The target was a DUF402 domain-containing protein from a Dehalococcoidia bacterium, or possibly one domain of it: MNSKEAGAEPGRRVRVQKLTYDGKPGYSYFAELLEANTRIVVRAPFASPHGQPVFLPELGITLEEGELWVEYYYRDRWYNVLKIFDVSGRLKGYYCNICLPAEFDGQVITWRDLALDVYIFPDGTHRVLDEAEFEASDLYPPEVRAKARQAVAELLDLAARGESPFDELKGGGG

The starting design was a 66-residue minibinder: SGEMRIVRLTFKRLSAYIGFVDRHGAVFTFYDEDDPDDPREAVVVRSSEPERSDGKIRVIALIELL

The predicted pose of the binder on its target:
Amino acid sequence: MNSKEAGAEPGRRVRVQKLTYDGKPGYSYFAELLEANTRIVVRAPFASPHGQPVFLPELGITLEEGELWVEYYYRDRWYNVLKIFDVSGRLKGYYCNICLPAEFDGQVITWRDLALDVYIFPDGTHRVLDEAEFEASDLYPPEVRAKARQAVAELLDLAARGESPFDELKGGGG
Amino acid sequence: SGEMRIVRLTFKRLSAYIGFVDRHGAVFTFYDEDDPDDPREAVVVRSSEPERSDGKIRVIALIELL
């Protein structure tokens, strides 16, 4: 039986559970639920183990304590989008995991990683991560591979057009 | 409190390393090579600066098994 804190609304906090393609647990965390309609959107702050910045030379970025991650999960798309705002509220970029469509039971968002990622920078340029490992793997059947490649193309097309969740890339407008 | 261990962790993917060091209250699954059929939930207490070599990221970490 789940306990309920005074003044807290039930269902506002959900768990996000990453799984490997074959369903083994990776990591999980709690996040604040923002919407659950055609997509599931949550937010959570970045919280490094000692408050220390985390430099990612692969992307040329540094993650800092208190940066806000707004995360978009889709029940009908083969990716998620982790939108990162720095401590000043400015867009740092979008970390996109290529994955199977998410499942959500009202308390837990579950997604299966395909070990292929796309980072999209605030200037609209991008980097595909782990592509060589993904291509060399024999874990994925051809249909899954085709879906994964289609997902990358879809993400890049959405970002180029500044369509949701890449609203920050549309320029101006406010 | 849980059991504390000092472990050497190797991450083949950037996203795995990010999940290890990131997110409010994140819990990761520790797969002990000596007992691979008994994965344990763990949190990071401390970790070394990462060492990058051979396309991999390595740390020495103090973890708490939950």
């Amino acid at each position: 039986m789940n306990s309920k804190e005074a003044g807290a609304e039930p269902g506002r906090r959900v768990r996000v559970q990453k799984l490997t393609y074959d369903g083994k647990p990776g990591y999980s965390y709690f996040a604040e639920l923002l919407e659950a309609n055609t997509r599931i959107v949550v937010r959570a702050p970045f919280a490094s183990p000692h408050g220390q910045p985390v430099f990612l030379p692969e992307l040329g970025i540094t993650l800092e304590e208190g940066e806000l991650w707004v995360e978009y999960y889709y029940r009908d798309r083969w990716y998620n989008v982790l939108k990162i705002f720095d401590v000043s509220g400015r867009l740092k970029g979008y970390y996109c995991n290529i994955c199977l469509p998410a499942e959500f039971d009202g308390q837990v968002i579950t997604w299966r990683d395909l070990a292929l990622d796309v980072y999209i920078f605030p200037d609209g340029t991008h980097r595909v991560l782990d592509e060589a490992e993904f291509e060399a793997s024999d874990l994925y059947p051809p249909e899954v591979r085709a879906k994964a490649r289609q997902a990358v193309a879809e993400l890049l097309d959405l970002a180029a057009r500044g369509e949701s969740p890449f609203d920050e890339l549309k320029g101006g407008g406010g | 409190s849980g059991e504390m261990r000092i472990v050497r962790l190797t991450f083949k993917r950037l996203s795995a390393y990010i999940g290890f060091v990131d997110r409010h209250g994140a819990v990761f699954t520790f797969y002990d090579e000596d007992d691979p059929d008994d994965p344990r939930e763990a949190v990071v207490v401390r970790s070394s600066e990462p060492e990058r070599s051979d396309g991999k990221i390595r740390v020495i970490a103090l973890i708490e098994l939950l």

The site lay across the target's strands and loops. The binder's first helix rested on a largely hydrophobic surface that included target Phe46, Val54, Leu56 and Tyr95, while its second strand made backbone hydrogen bonds with target Gly26 and Ser28. Acidic groups bordered this surface, among them target Glu58, Glu71 and a cluster of Asp113, Asp117 and Asp130.

Every structure here was computed, and every verdict on binding was a prediction from a modelled interface, with nothing measured. Each round applied mutations to the best design so far, called the parent sequence.

Round 1 evaluated A26L with R52K, and the result was predicted to bind more loosely than the parent sequence. Binder Arg52, in the fourth strand, had rested against target Pro57 and formed a salt bridge with target Glu58. Lysine kept the charge pair but lost the proline contact, perhaps because it lacks arginine's broad, flat tip. In a binder loop, Leu26 reached target Tyr27 and Tyr29, where alanine had made little contact, yet the pair as a whole lost ground and was dropped.

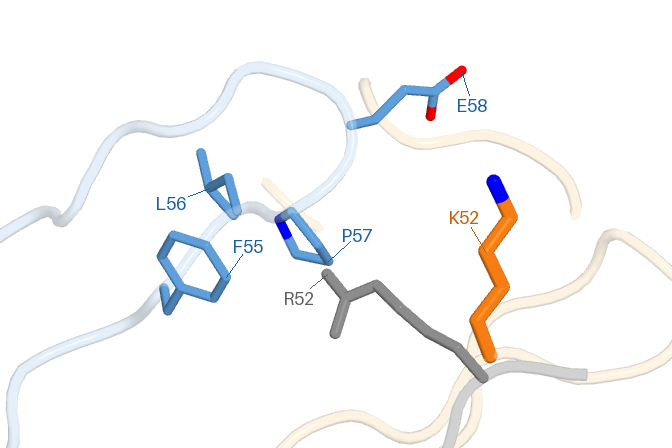
R52K is shown with the old side chain in gray, the new one in orange, and target Phe55, Leu56, Pro57 and Glu58 in blue. Dashes in these pictures mark polar contacts in a single prediction; a bond that most other predictions lack is treated as absent in the text.

In round 2, D22A and R46D rendered the binder more potent in its predicted binding. In the first helix, binder Ala22 kept the aspartate's contact with target Phe46 and added a backbone hydrogen bond to target Ala47. In the third strand, binder Asp46 still lay against target His50, as arginine had, and now hydrogen-bonded to it. Removing a charge beside an aromatic ring and giving histidine a polar partner could each have helped. Both mutations entered the parent sequence.

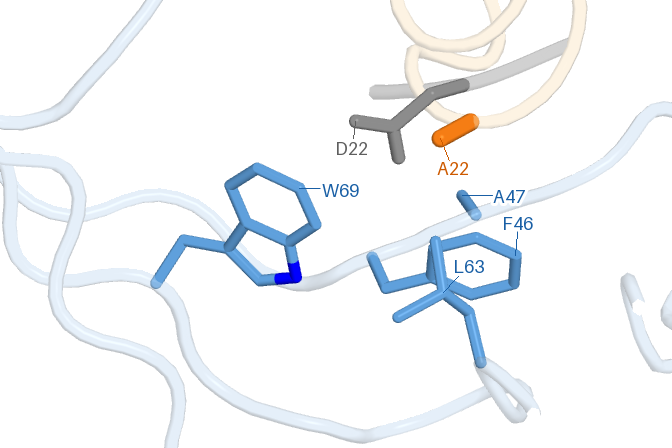
D22A is shown with target Phe46, Ala47, Leu63 and Trp69.

The A26P and R52Q variant of round 3 was computed to bind far less tightly than the parent sequence. Binder Pro26 only grazed target Ser28 and Tyr29, much like alanine. Neutral Gln52 on the binder lost the salt bridge to target Glu58 and most of the contact with target Pro57. That was the visible cost, although proline might also have strained the loop.

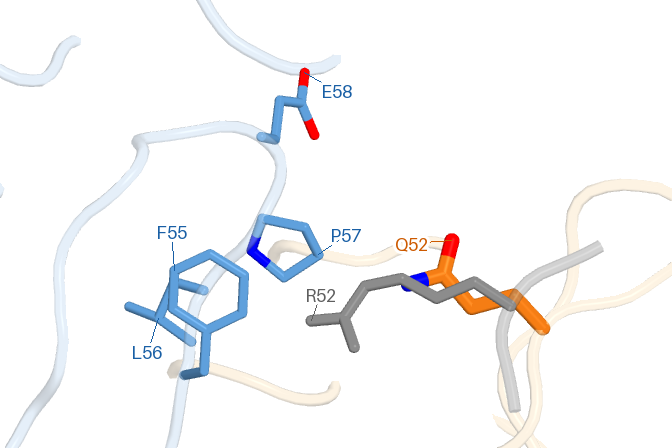
R52Q is shown beside target Pro57 and Glu58.

For round 4, the prediction was that R13Y with I18T greatly weakened binding. Binder Arg13, in the loop before the first helix, had paired with target Asp113. Tyrosine lay against target Ala115, Asp130 and Glu133 but offered the acids no positive charge. In the helix, binder Ile18 had touched target Leu56 and Tyr95, and the smaller, more polar threonine kept only Tyr95. Either loss could have mattered.

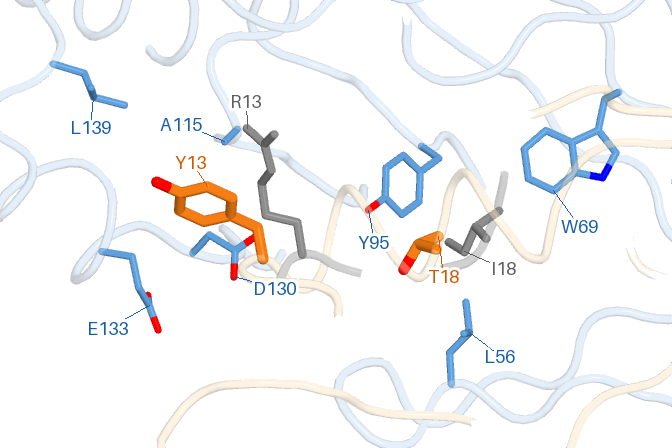
R13Y and I18T are shown with target Leu56, Tyr95, Ala115, Asp130 and Glu133.

In round 5, R13T and A26Q made modelled binding weaker. Binder Thr13 still touched target Asp130 but gave up target Ala115 and the salt bridge to Asp113. Binder Gln26 gained contact with target Tyr29 and a hydrogen bond to the backbone of target Phe30, which may have partly offset the missing charge.

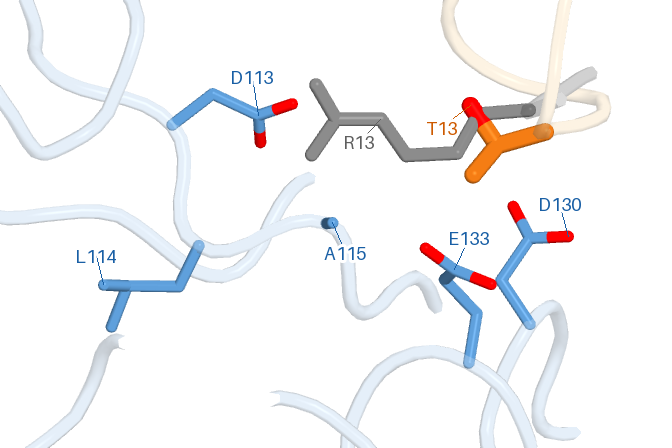
R13T is shown near target Asp113, Ala115 and Asp130.

With L14H and R23Y present in round 6, predicted binding appeared about unchanged. Binder Leu14, in the first helix, had leaned on target Glu58 and Leu59; histidine instead hydrogen-bonded to target Glu58 and Asp130. Binder Arg23, in the loop after that helix, had lain against target Tyr29 and Trp69, hydrogen-bonded to Tyr29 and formed a salt bridge with target Glu71. Tyrosine kept the Tyr29 contacts and hydrogen-bonded to Glu71, suggesting that a large, flat hydrogen-bond donor could stand in, though the two mutations might have offset each other. The parent sequence was retained.

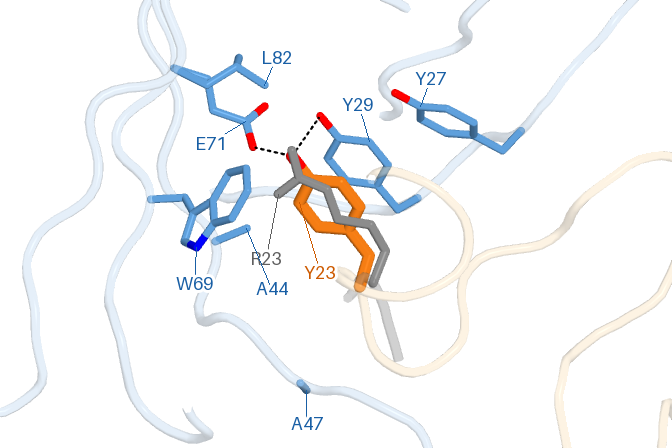
R23Y is shown among target Tyr29, Ala44, Trp69 and Glu71.

Round 7 tested A16I with F28L, giving a far looser predicted binder. In the parent sequence, Ala16 of the first helix had only brushed target Lys18, and Phe28 of the second strand had rested on target Tyr27. The variant could not be placed reliably on the target, so its contacts offered no explanation. Crowding at position 16 and loss of aromatic packing at 28 were both possible.

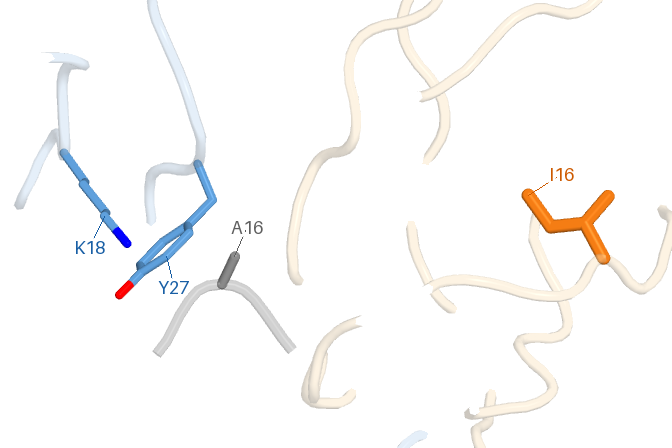
A16I is shown with target Lys18 and Tyr27, with the variant laid onto the earlier design's pose.

In round 8, I18N and R23K rendered the modelled binder far less potent at binding. Binder Asn18 hydrogen-bonded to target Tyr95 but lost the hydrophobic contact with target Leu56. Binder Lys23 kept the salt bridge to target Glu71, though not the backbone hydrogen bond to target Ala47. The whole binder shifted, and its Arg13 parted from target Asp113. Conserving one charge had evidently not been enough to conserve the interface.

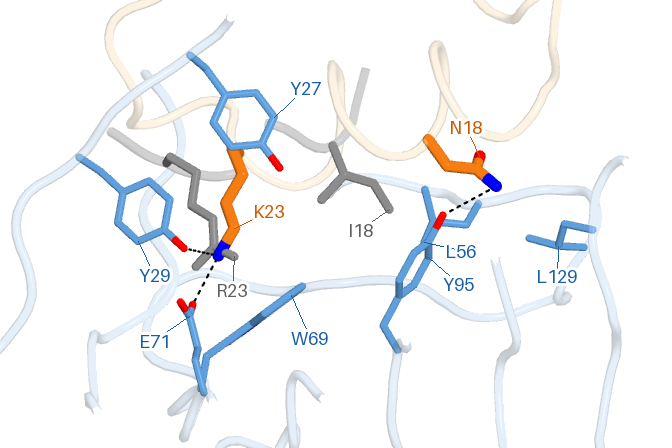
R23K and I18N are shown with target Tyr29, Leu56, Trp69, Glu71 and Tyr95.

Round 9's variant, R23I with R52Y, was predicted to bind much less tightly than the parent sequence. Binder Ile23 retained only its packing against target Tyr29, having no polar tip for target Glu71. Binder Tyr52 covered target Pro57 and hydrogen-bonded to the backbone of target Phe55, but the salt bridge to target Glu58 was gone. The new hydrogen bond apparently could not repay these losses.

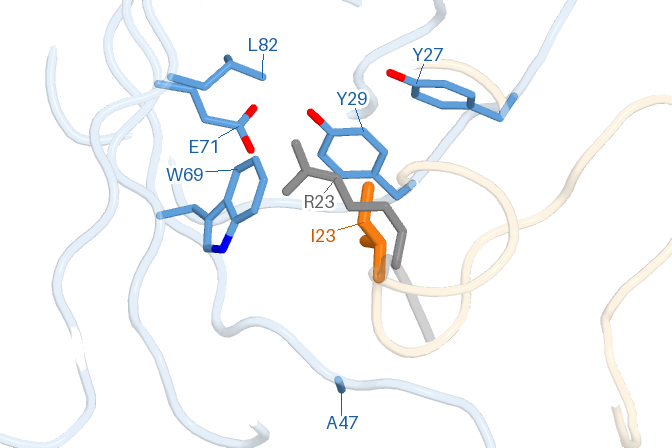
R23I is shown among target Tyr29, Trp69 and Glu71.

The computed verdict in round 10 was that R13S with R52P sharply weakened binding. Binder Ser13 scarcely reached target Asp130, and binder Pro52 scarcely reached target Pro57. These short, neutral residues forfeited the salt bridges to target Asp113 and Glu58. Proline, which lacks a backbone amide hydrogen, may also have disturbed the fourth strand.

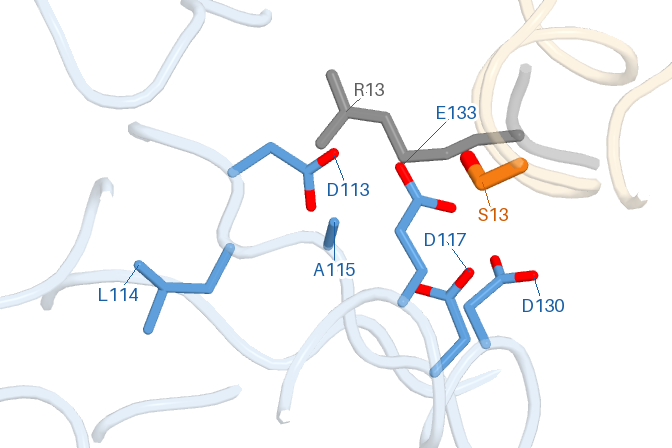
R13S is shown near target Asp113, Asp117 and Asp130.

In round 11, K12M and R23E made predicted binding weaker. Binder loop position 12 barely met the target as either lysine or methionine. Binder Glu23 still touched target Tyr29 but lost target Trp69, Ala47 and Glu71, and an acid would be expected to repel that glutamate. The contacts did not explain why this pair cost less than the one containing R23K.

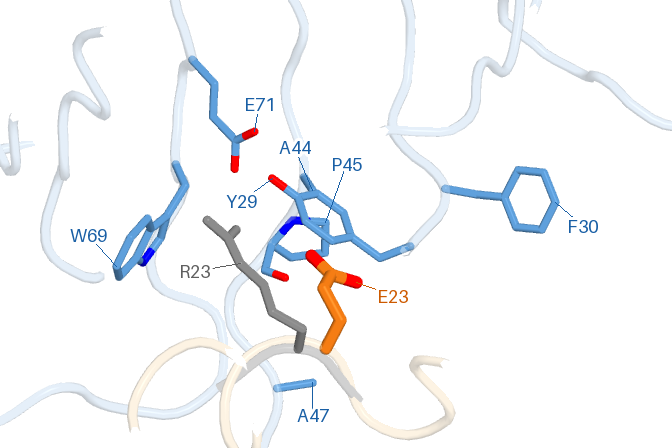
R23E is shown with target Tyr29, Ala47, Trp69 and Glu71.

With R23T and R52I in round 12, modelled binding appeared greatly diminished. No dependable bound arrangement emerged, so the new contacts were unknown. Both binder arginines had given way to shorter, branched, uncharged residues, which could not have reproduced the salt bridges to target Glu71 and Glu58.

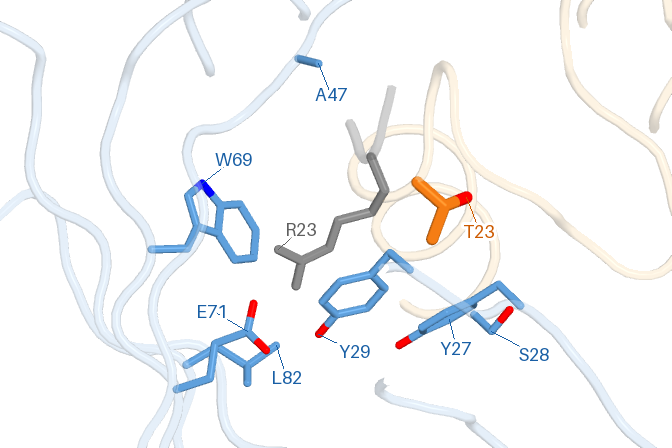
R23T is shown near target Tyr29, Trp69 and Glu71.

Under evaluation in round 13 were Y17W and R23N, which gave a far looser predicted binder than the parent sequence. In the first helix, binder Trp17 covered target Val54 and Leu56 just as tyrosine had. Binder Asn23 kept only the packing against target Tyr29. Asparagine was probably too short to carry its polar group to target Glu71, although the tryptophan's share was not isolated.

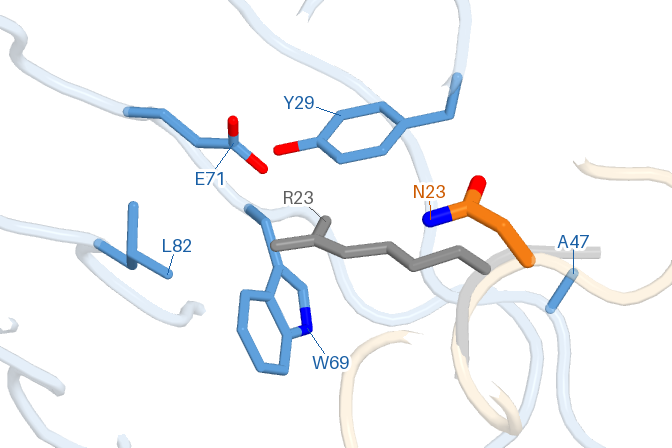
R23N is shown among target Tyr29, Ala47, Trp69 and Glu71.

In round 14, V44L and R52M left the binder much less potent in computed binding. Binder Leu44, in the third strand, settled against target Pro49, which valine had only skimmed. Binder Met52 lost the salt bridge to target Glu58 and hardly touched target Pro57, suggesting that a long side chain without charge was a poor substitute there.

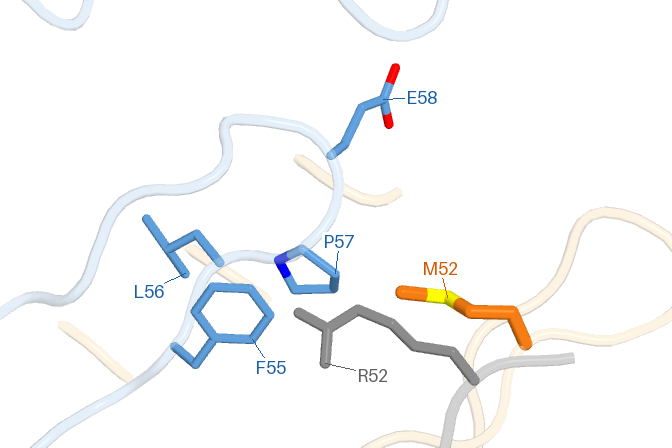
R52M is shown beside target Leu56, Pro57 and Glu58.

The R13Q and R52Q variant of round 15 was expected to bind far less tightly than the parent sequence. Binder Gln13 still lay against target Ala115 and Asp130, and binder Gln52 against target Pro57, but the salt bridges to target Asp113 and Glu58 disappeared. Because packing survived at both positions, the result pointed toward charge, without showing which position mattered more.

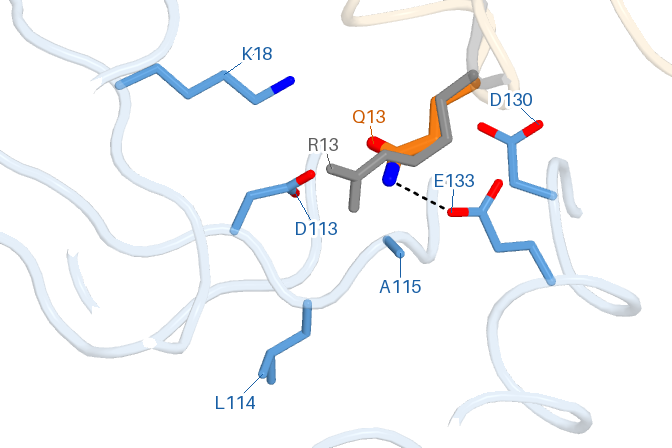
R13Q is shown near target Asp113, Ala115 and Asp130.

For round 16, the prediction was that L14V with I18T weakened binding. Binder Val14 kept target Glu58 and exchanged target Leu59 for Leu56. Binder Thr18 lost target Tyr95 and made only glancing contact with target Leu56, Leu63 and Trp69. The smaller side chains probably left the helix fitting the hydrophobic surface less snugly.

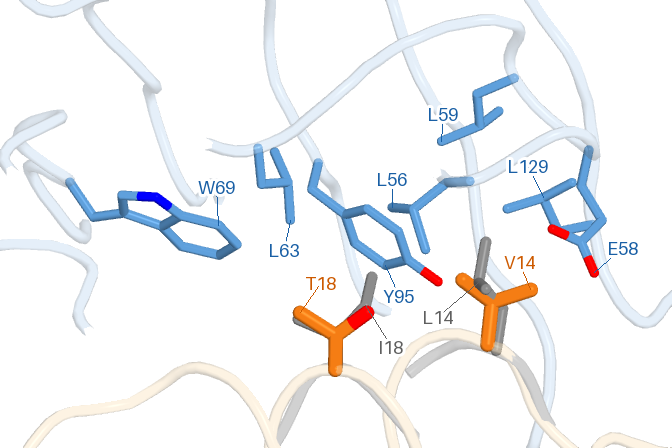
L14V and I18T are shown with target Leu56, Glu58, Leu59 and Tyr95.

In round 17, A16S and I18N made computed binding much weaker. Binder Ser16, like alanine, only brushed target Lys18. Binder Asn18 traded packing against target Leu56 and Tyr95 for a hydrogen bond to Tyr95, and binder Leu14, Ser15 and Tyr17 also lost contacts. A polar amide seemed a poor replacement for hydrocarbon on this face of the helix.

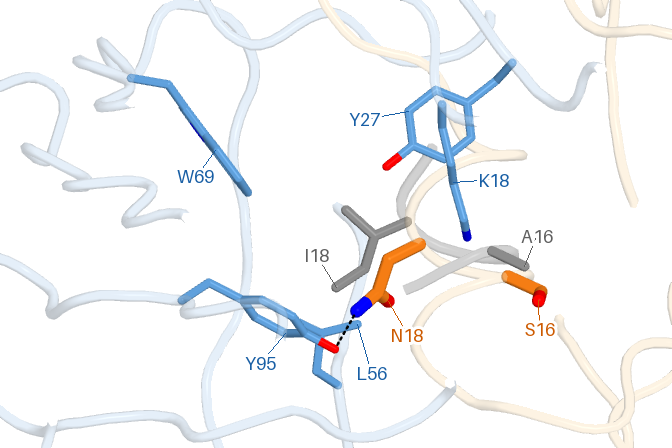
I18N and A16S are shown with target Lys18, Leu56 and Tyr95.

In the presence of R23M and R52K, in round 18, predicted binding appeared severely diminished. Binder Met23 preserved the packing against target Tyr29 and Trp69 but lost arginine's hydrogen bonds and its salt bridge to target Glu71. Binder Lys52 again held target Glu58 while losing target Pro57. Each replacement did only part of an arginine's job, which likely explained the decline.

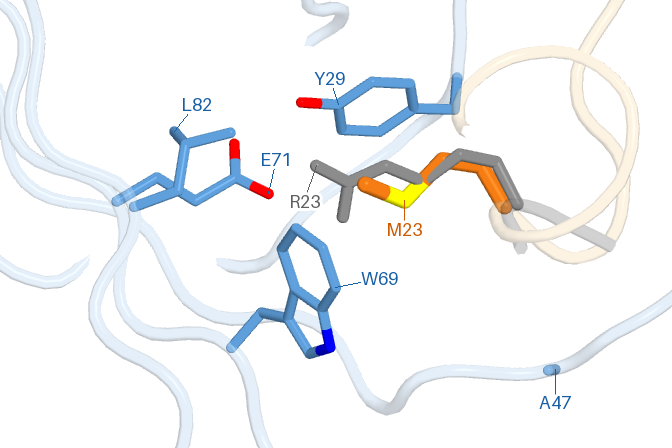
R23M is shown among target Tyr29, Trp69 and Glu71.

Round 19 evaluated V21L with S47P, and the result was predicted to bind more tightly than the parent sequence. In the first helix, binder Val21 had touched target Val54, and the longer leucine reached target Pro49 as well. In the third strand, binder Ser47 had made no lasting contact, whereas proline also settled against target Pro49. Elsewhere, binder Ile18 gained target Leu63, and binder His24 formed a backbone hydrogen bond with target Phe30. Fuller nonpolar packing around Pro49 was a plausible cause, though neither mutation was tested alone. Both were kept.

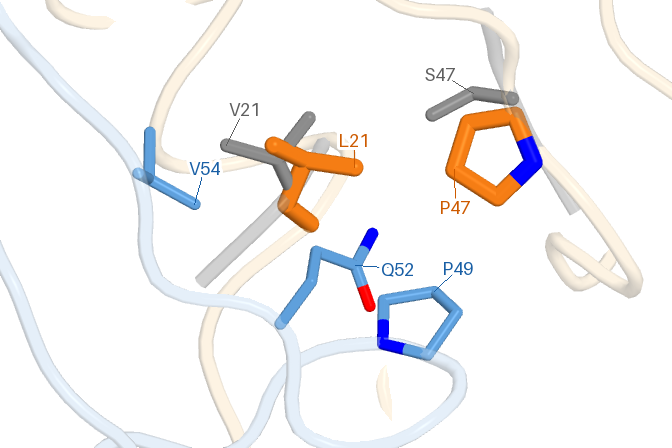
V21L and S47P are shown with target Pro49, Gln52 and Val54.

The best design overall carried V21L, D22A, R46D and S47P. Its interface was modelled with confidence, and it was predicted to bind far better than the starting design: SGEMRIVRLTFKRLSAYIGFLARHGAVFTFYDEDDPDDPREAVVVDPSEPERSDGKIRVIALIELL

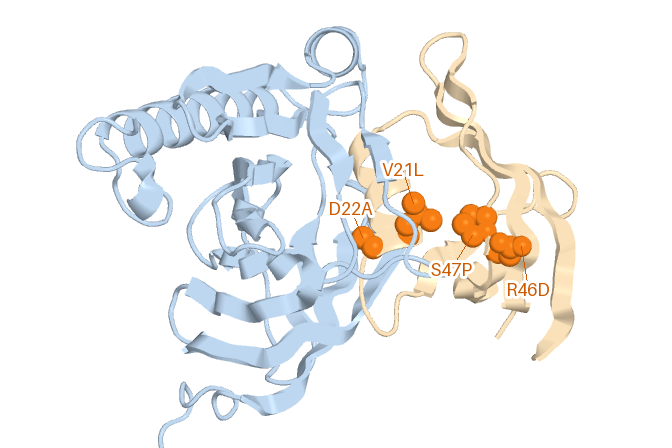
The final complex is shown with the target in pale blue, the binder in pale orange, and the side chains changed by V21L, D22A, R46D and S47P as orange spheres.

Taken together, the predictions favored a hydrophobic helix face flanked by long, positively charged side chains, although paired mutations left each position's role an inference. On the binder's helix, Leu14, Tyr17, Ile18 and Leu21 covered the target surface formed by Pro49, Val54, Leu56, Leu59, Leu63 and Tyr95, with a small, neutral Ala22 against target Phe46. Binder Val27 and Thr29 supplied backbone pairing with target Ser28 and Gly26. On the binder's third strand, the favored residues were a hydrogen-bonding Asp46 for target His50 and a nonpolar Pro47 for target Pro49.

Around that core, the predictions favored binder Arg13 for the target's aspartate cluster and binder Arg52 for target Pro57 and Glu58 together. Binder position 23 suited a large side chain able to lie against target Tyr29 and bond to target Glu71, meaning arginine or possibly tyrosine. The changes to avoid were loss of charge at binder position 13, replacement of Arg52 even by lysine, small polar residues at 18, short, acidic or purely nonpolar residues at 23, and the combination of A16I with F28L.